Designing a nanobody against a halobacterial ester cyclase

How should a binder meet a surface where oily and charged side chains lie side by side? That was the problem at this site on a predicted ester cyclase from Halobacteria, whose helices and loops mixed leucines with arginines and acidic residues. Covering a leucine is generally favorable, whereas covering a charge strips away water that the binder must somehow replace.

The target sequence: MIIPENERLVRDFVADVLNDKRYDAITEYCHEDVVMHRPGDVDEVGLDAYIEHYRHLHRAFPDFHATIEDALADGDRVGLRLALTGTHEGELLGRAPTGTSVSFSAQIIYRLSDGRIAEEWHESDRLGLLRQLSAL

The starting nanobody: QVQLVESGGGLVQPGGSLRLSCVDSRSISKNYILNWYRQAPGKERELVAALIPRLGAEYADSVKGRFTISRDNAKNTVYLQMRDLKPEDTAVYYCNLININTDPATPWGQGTQVTVSS

In silico complex, binder last:
């Protein structure tokens, strides 16, 4: 019934950017110095890196779709559990397009500041995805 | 920044063997896919072998059963053992690393030439 404002912002971000591919909207949803954390890897910083991340994803999966399975909000944090689908039609993880329909999951925690995404912690089943693409 | 140097190529007769090496000047993280590609004159670069964390090795059909990819973590080295080499295997061979989480690939090195001729 009542959705916290930060959760609404993140839901709208998923719809506009991940699903509708409105890359210009990223500058409206995110701080200029937004941080994308990757476990065990170097963080990516800034709007250009964030936009390029989604452009690459959508080139690999032009029909990419994220379904929000769960959403939780507490203070300045929003957590999502996502179901992700797409058809492999562009280069990804060193693989040429296979035409395979894929399905995998992700969980993301967002931190918001002043009504904009300041940073995210992303975990996704990239090995499960890669197993679906493993036909060389 | 990861720096990769390929070596071990050479001239070999059909049916021969070579072992290629790919040395990372820094430590190889367990989050990287280790790849070997090849590029013949006038052709596009193609992936021939990959070693994927926790999933193991994968090979292109054209080299399956003849090539083996392996890793020596102590030496930060990836190997491509090539057996029963054919003229069709003639190419420059390249290695790279791809971060499984972010999908950036390391820059291409100079490669190592493999020539299979009678």
């Amino acid at each position: 019934m009542i959705i916290p404002e930060n959760e609404r912002l993140v839901r709208d971000f998923v719809a506009d950017v991940l699903n509708d591919k409105r890359y210009d909207a990223i500058t409206e949803y995110c701080h200029e110095d937004v941080v994308m954390h990757r476990p065990g890897d170097v963080d990516e910083v800034g709007l250009d890196a964030y936009i390029e991340h989604y452009r690459h994803l959508h080139r690999a999966f032009p029909d990419f779709h994220a379904t929000i399975e769960d959403a939780l909000a507490d203070g300045d944090r929003v957590g999502l559990r996502l179901a992700l689908t797409g058809t492999h039609e562009g280069e990804l993880l060193g693989r040429a397009p296979t035409g395979t329909s894929v399905s995998f999951s992700a969980q993301i925690i967002y931190r918001l500041s002043d009504g904009r995404i300041a940073e995210e912690w992303h975990e996704s089943d990239r090995l499960g995805l890669l197993r679906q693409l493993s036909a060389l | 920044q990861v720096q990769l140097v390929e070596s071990g190529g050479g001239l070999v007769q059909p049916g021969g063997s070579l072992r290629l090496s790919c040395v990372d000047s820094r430590s190889i993280s367990k989050n990287y896919i280790l790849n070997w590609y090849r590029q013949a004159p006038g052709k596009e670069r193609e992936l021939v072998a990959a070693l994927i964390p926790r999933l193991g090795a994968e090979y292109a059909d054209s080299v399956k059963g003849r090539f083996t990819i392996s890793r020596d973590n102590a030496k930060n080295t990836v190997y491509l053992q090539m057996r029963d080499l054919k003229p069709e295997d003639t190419a420059v061979y390249y290695c790279n690393l791809i971060n499984i989480n972010t999908d950036p690939a390391t820059p291409w090195g100079q490669g190592t030439q493999v020539t299979v001729s009678s």

All structures were computed, so every effect on binding is a prediction rather than a measurement. Residues are numbered sequentially along each chain, without an antibody scheme.

At the start, binder Ile33, Leu47, Ile52, Leu55, Ile98 and Ile100 lay against target leucines, while Glu58, Asn99, Asn101 and Asp103 supplied polar contacts. Each variant was made from, and compared with, the parent sequence, meaning the best nanobody so far.

1. Leu55→Ala in CDR2 left predicted binding about the same. The leucine had rested against target Leu127 and Arg131, which alanine scarcely reached. Elsewhere, binder Asn31 gained a hydrogen bond to the backbone of target Pro39, binder Ile100 met target Arg126, and binder Asn101 lost its bond to target Asp41. Leu55 stayed, although its bulk seemed dispensable here.

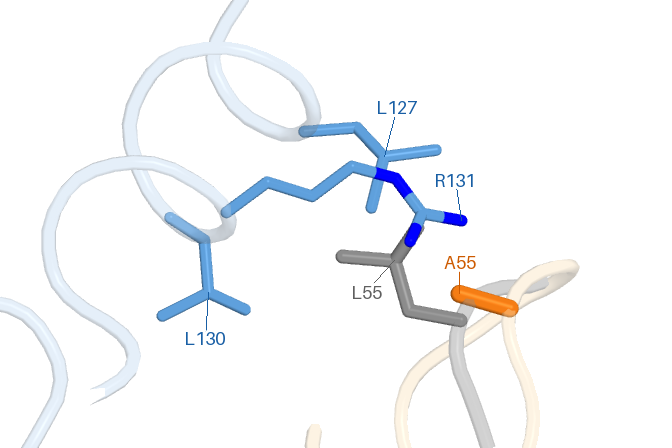
Leu55→Ala, with the old side chain in gray, the new one in orange, and target Leu127, Leu130 and Arg131 in blue. Throughout, dashed lines are the polar contacts of just the one model drawn; the description keeps to bonds found in a majority of the models.

2. Pro53→Phe in CDR2 made little difference to the score. Both residues only grazed target Leu127, so the large ring apparently found nothing to cover. Binder Asn101 and Thr102 gained packing on target Pro39 and Val42, while two hydrogen bonds to target Asp41 disappeared. Proline was retained.

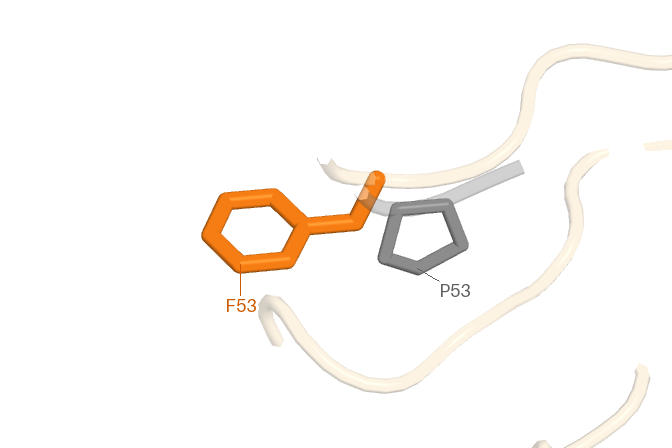
Pro53→Phe, with no target residue near enough to be drawn.

3. With Arg54→Lys in CDR2, the modelled interface was about as good as before. Lysine preserved the positive charge and leaned on target Leu127, which arginine had only brushed, but binder Asn101 lost its bond to target Asp41. The parent sequence stood.

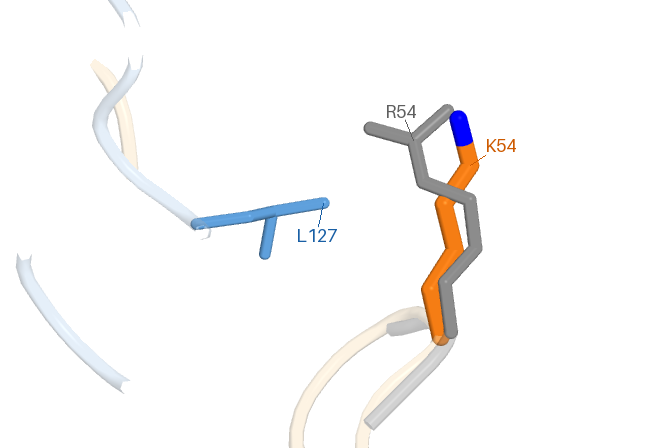
Arg54→Lys beside target Leu127.

4. Tyr59→Leu in CDR2, with Asn101→Ser and Asp103→Leu in CDR3, was predicted to diminish binding and was dropped. No reliable pose emerged. In the parent sequence, Tyr59 had hardly touched the target, Asn101 had bonded to target Asp41, and Asp103 had hydrogen-bonded to target His56 and the Leu93 backbone. A leucine side chain cannot form such bonds, but three simultaneous mutations left the cause open.

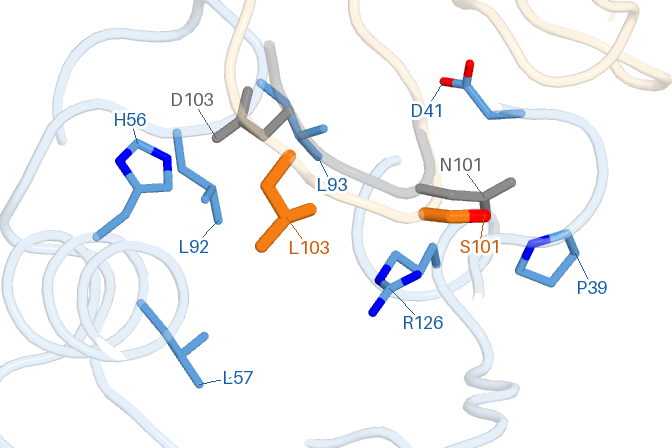
Asp103→Leu and Asn101→Ser among target Pro39, Asp41, His56, Leu92, Leu93 and Arg126.

5. Asp103→Gly alone was inferior by the score. Glycine removed a side chain that had both formed hydrogen bonds and nestled against target His56, Leu92 and Leu93, and the nanobody could no longer be placed with confidence. This suggested that Asp103, which was kept, anchored CDR3.

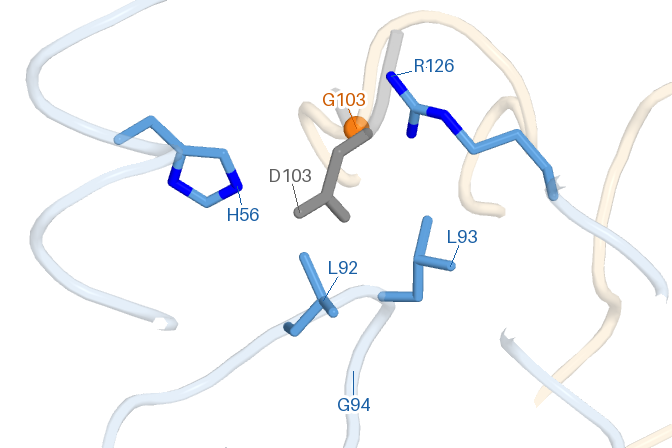
Asp103→Gly near target His56, Leu92, Leu93 and Arg126.

6. Asp103→Glu left the score essentially level. Glutamate preserved the packing and the bond to target His56, and exchanged the bond to the target Leu93 backbone for a salt bridge with target Arg126. The carboxylate therefore seemed to matter more than its exact reach. Aspartate remained.

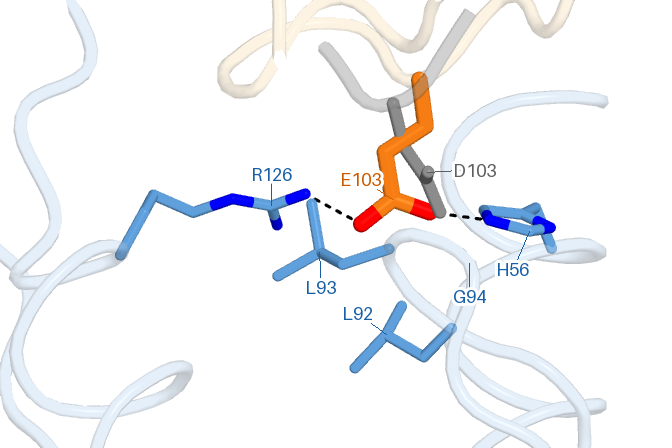
Asp103→Glu near target His56, Leu92, Leu93 and Arg126.

7. After Asn31→Asp in CDR1, predicted binding was much the same. Either side chain merely skirted target Pro39 and Gly40. Binder Asn99 and Asn101 both lost their hydrogen bonds to target Asp41, which suggested that those bonds contributed little. The mutation was not adopted.

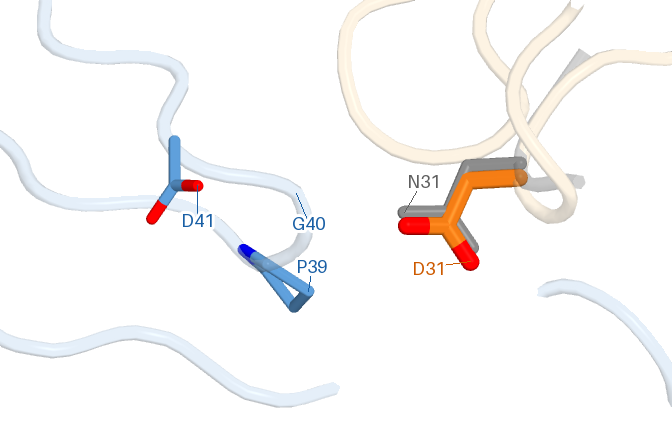
Asn31→Asp by target Pro39, Gly40 and Asp41.

8. Glu58→Asn in CDR2 was predicted to boost binding and entered the parent sequence. Glutamate had formed a salt bridge with target Arg95 and a hydrogen bond to target Ser134, yet asparagine retained only the packing on target Leu136. Meanwhile, binder Ile100 shifted from target Leu127 to Arg126, and binder Asn101 from target Asp41 to Pro39. These contacts did not readily explain the gain; perhaps a neutral amide was cheaper to withdraw from water.

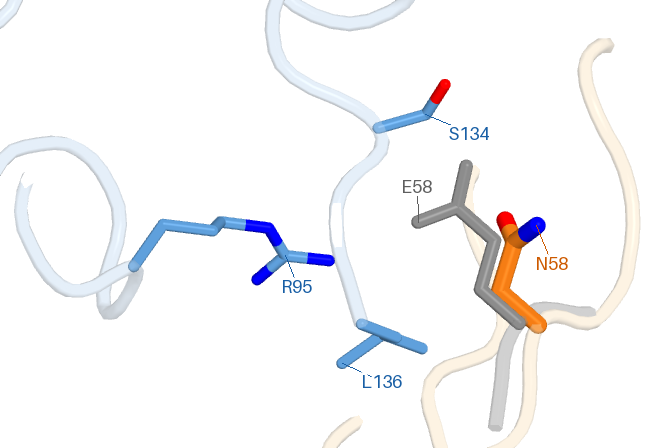
Glu58→Asn with target Arg95, Ser134 and Leu136.

9. With Asn35→Gln in CDR1, the modelled interface deteriorated sharply. Asparagine had made only glancing contact with target Arg95, and the variant had no trustworthy pose to explain the loss. The extra methylene may have crowded the site or disturbed the nanobody's own loops. Asn35 stayed.

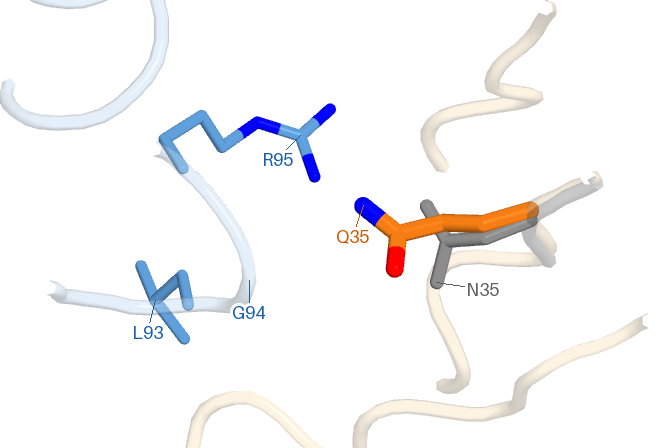
Asn35→Gln laid onto the pose of the parent sequence, near target Leu93, Gly94 and Arg95.

10. Pro104→Arg in CDR3 was superior by the score and was carried forward. Proline had lacked a steady partner, whereas arginine reached target Glu44 and formed a salt bridge. That attraction apparently outweighed the nearby positive charge of target Arg38.

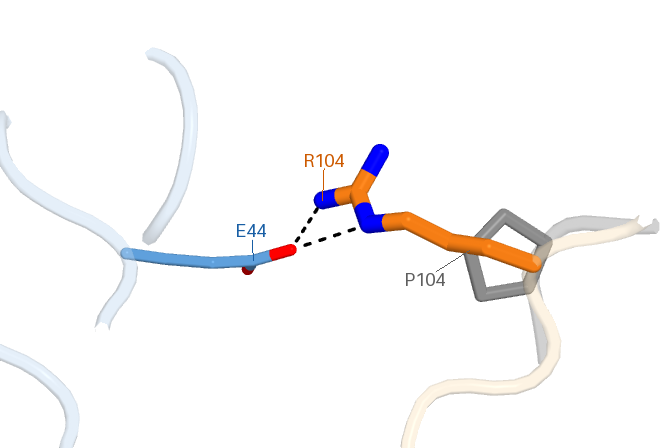
Pro104→Arg beside target Glu44.

11. Asn99→Tyr, Ile100→Ser and Thr102→Tyr, all in CDR3, gave weaker predicted binding and were discarded. Tyr99 traded a bond to target Asp41 for contacts with target Arg38 and Pro39. Tyr102 extended beyond target Arg38 to Met36, His53 and His122, and hydrogen-bonded to target Glu120. However, Ser100 lacked isoleucine's packing on target Leu130, and binder Ile33 lost that leucine too. Uncovering it may have cost more than the tyrosines earned, though no mutation was isolated.

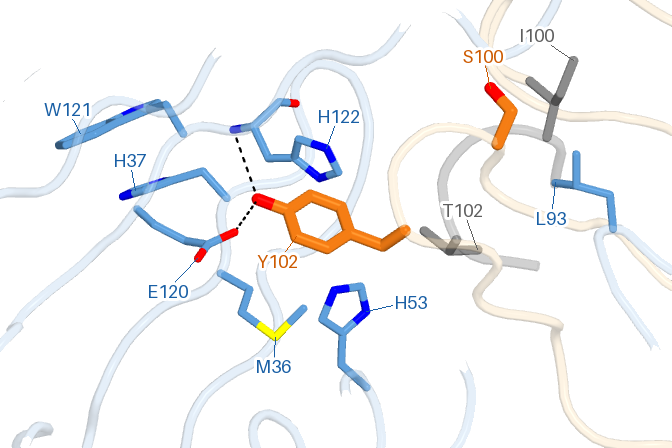
Thr102→Tyr and Ile100→Ser among target Met36, His53, Leu93, Glu120 and His122.

12. With Asn58→Gln in CDR2, plus Ile100→Met and Ala105→Ser in CDR3, the modelled interface improved, and all three were kept. Glutamine, longer but still neutral, hydrogen-bonded to target Arg95 and the Leu130 backbone while lying against target Ser134 and Leu136. Methionine covered target Leu127 and Leu130 but gave up isoleucine's contacts with target Arg126. Position 105 had no lasting contact before or after. The first two mutations offered plausible explanations, but the credit could not be divided.

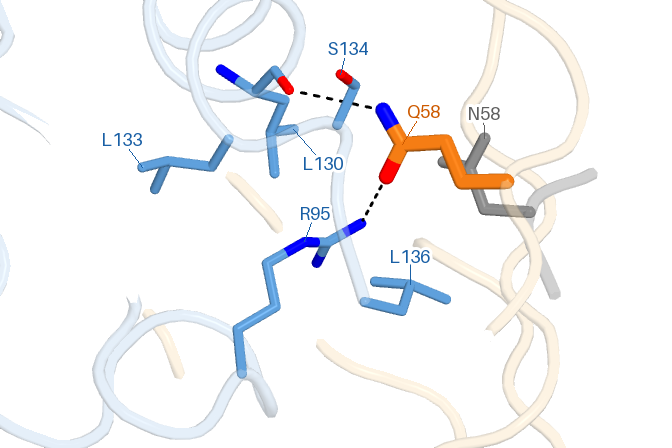
Asn58→Gln with target Arg95, Leu130, Ser134 and Leu136.

13. Tyr59→His in CDR2 had no clear effect on predicted binding. Each ring only skimmed target Leu136, consistent with a peripheral position, and the parent sequence was unchanged.

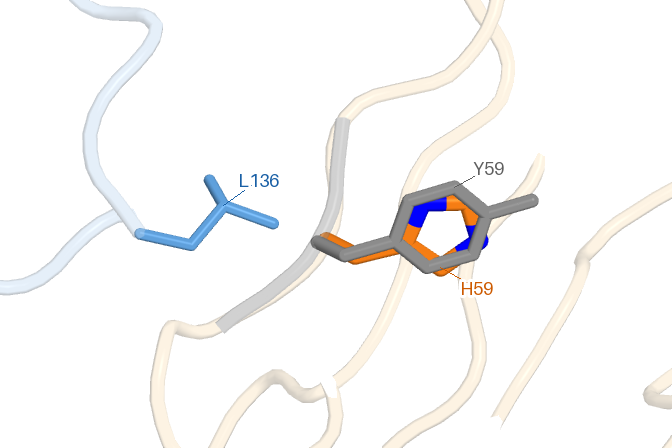
Tyr59→His beside target Leu136.

14. Asn31→Phe and Ile33→Phe in CDR1, together with Tyr59→His, produced stronger predicted binding and became the parent sequence. Phe31 gained packing on target Pro39 and Gly40, a plausible seat for a flat ring, while Phe33 took over isoleucine's contacts with target Leu93 and Leu130. CDR3 also gained hydrogen bonds to target Arg38 and the Gly40 backbone. His59 remained peripheral and had been neutral alone, so one or both phenylalanines were probably responsible.

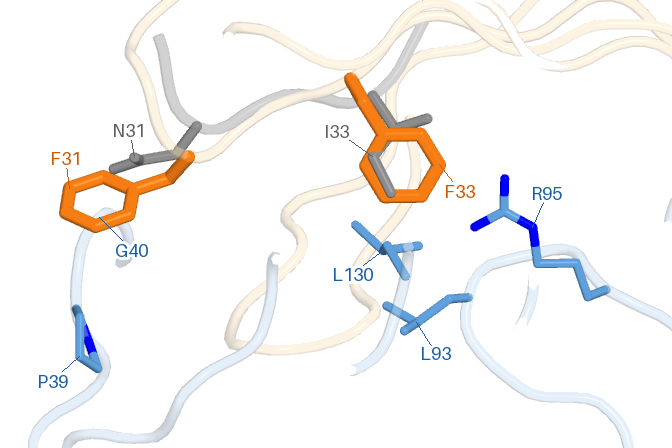
Ile33→Phe and Asn31→Phe with target Pro39, Gly40, Leu93 and Leu130.

15. Arg104→Glu was inferior by the score, so arginine stayed. By then it had formed salt bridges with both target Asp41 and Glu44, whereas glutamate put a negative charge near that same Glu44. Binder Leu55, Gln58 and Asn99 also lost contacts. Together with the earlier gain over proline, this pointed to a preference for positive charge.

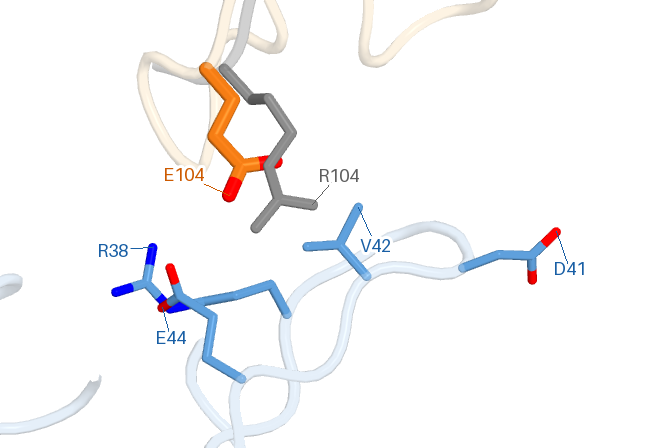
Arg104→Glu among target Arg38, Asp41, Val42 and Glu44.

16. Met100→Leu was predicted to diminish binding and was set aside. Both residues touched target Arg126, Leu127 and Leu130 and made a backbone hydrogen bond to that arginine, so the contacts did not explain the difference. Unbranched methionine may simply have fitted more comfortably.

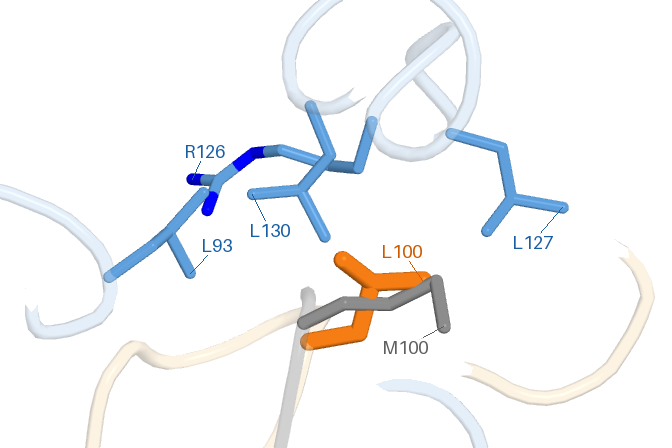
Met100→Leu near target Leu93, Arg126, Leu127 and Leu130.

17. Phe33→Trp in CDR1, with Arg54→Leu and Leu55→Ile in CDR2, made predicted binding far weaker and was rejected. Phe33 had sat against target Leu93 and Leu130, Arg54 against target Leu127, and Leu55 against target Leu130 and Arg131. The variant yielded no dependable pose. Tryptophan may have been too bulky, but the lost charge or altered branching in CDR2 could also have mattered.

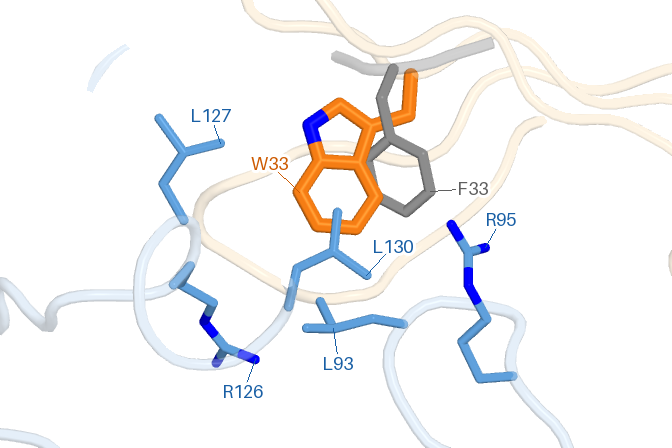
Phe33→Trp among target Leu93, Arg95, Arg126, Leu127 and Leu130.

The best design overall was variant 14, far superior to the start by the score and with a confidently modelled interface. It carried Asn31→Phe, Ile33→Phe, Glu58→Gln, Tyr59→His, Ile100→Met, Pro104→Arg and Ala105→Ser.

Its sequence: QVQLVESGGGLVQPGGSLRLSCVDSRSISKFYFLNWYRQAPGKERELVAALIPRLGAQHADSVKGRFTISRDNAKNTVYLQMRDLKPEDTAVYYCNLINMNTDRSTPWGQGTQVTVSS

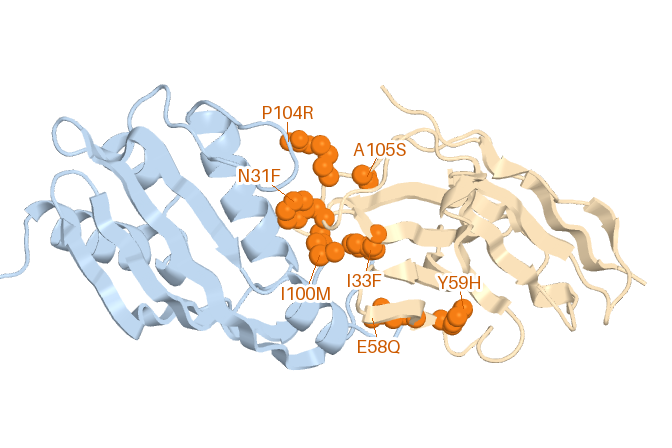
The final complex, with the target in pale blue, the binder in pale orange, and side chains that differ from the start as orange spheres.

What, then, did this target want? The predictions favored hydrophobic cover for target Leu93, Leu127 and Leu130, centered on binder Phe33 and Met100 and supported by Ile52, Leu55 and Ile98. The best design also laid Phe31 against target Pro39 and Gly40. Around that cover, the predictions preferred a neutral amide at binder position 58, a carboxylate at 103 facing target His56, and arginine at 104 facing target Asp41 and Glu44.

They argued against removing the acid at binder position 103, reversing the charge at 104, lengthening Asn35 or replacing Met100 with leucine. Serine at 100 and tryptophan at 33 were suspect too, though tested only in combination. Extra polar contacts did not by themselves promise stronger predicted binding, and the favored designs all kept the target's central leucines covered.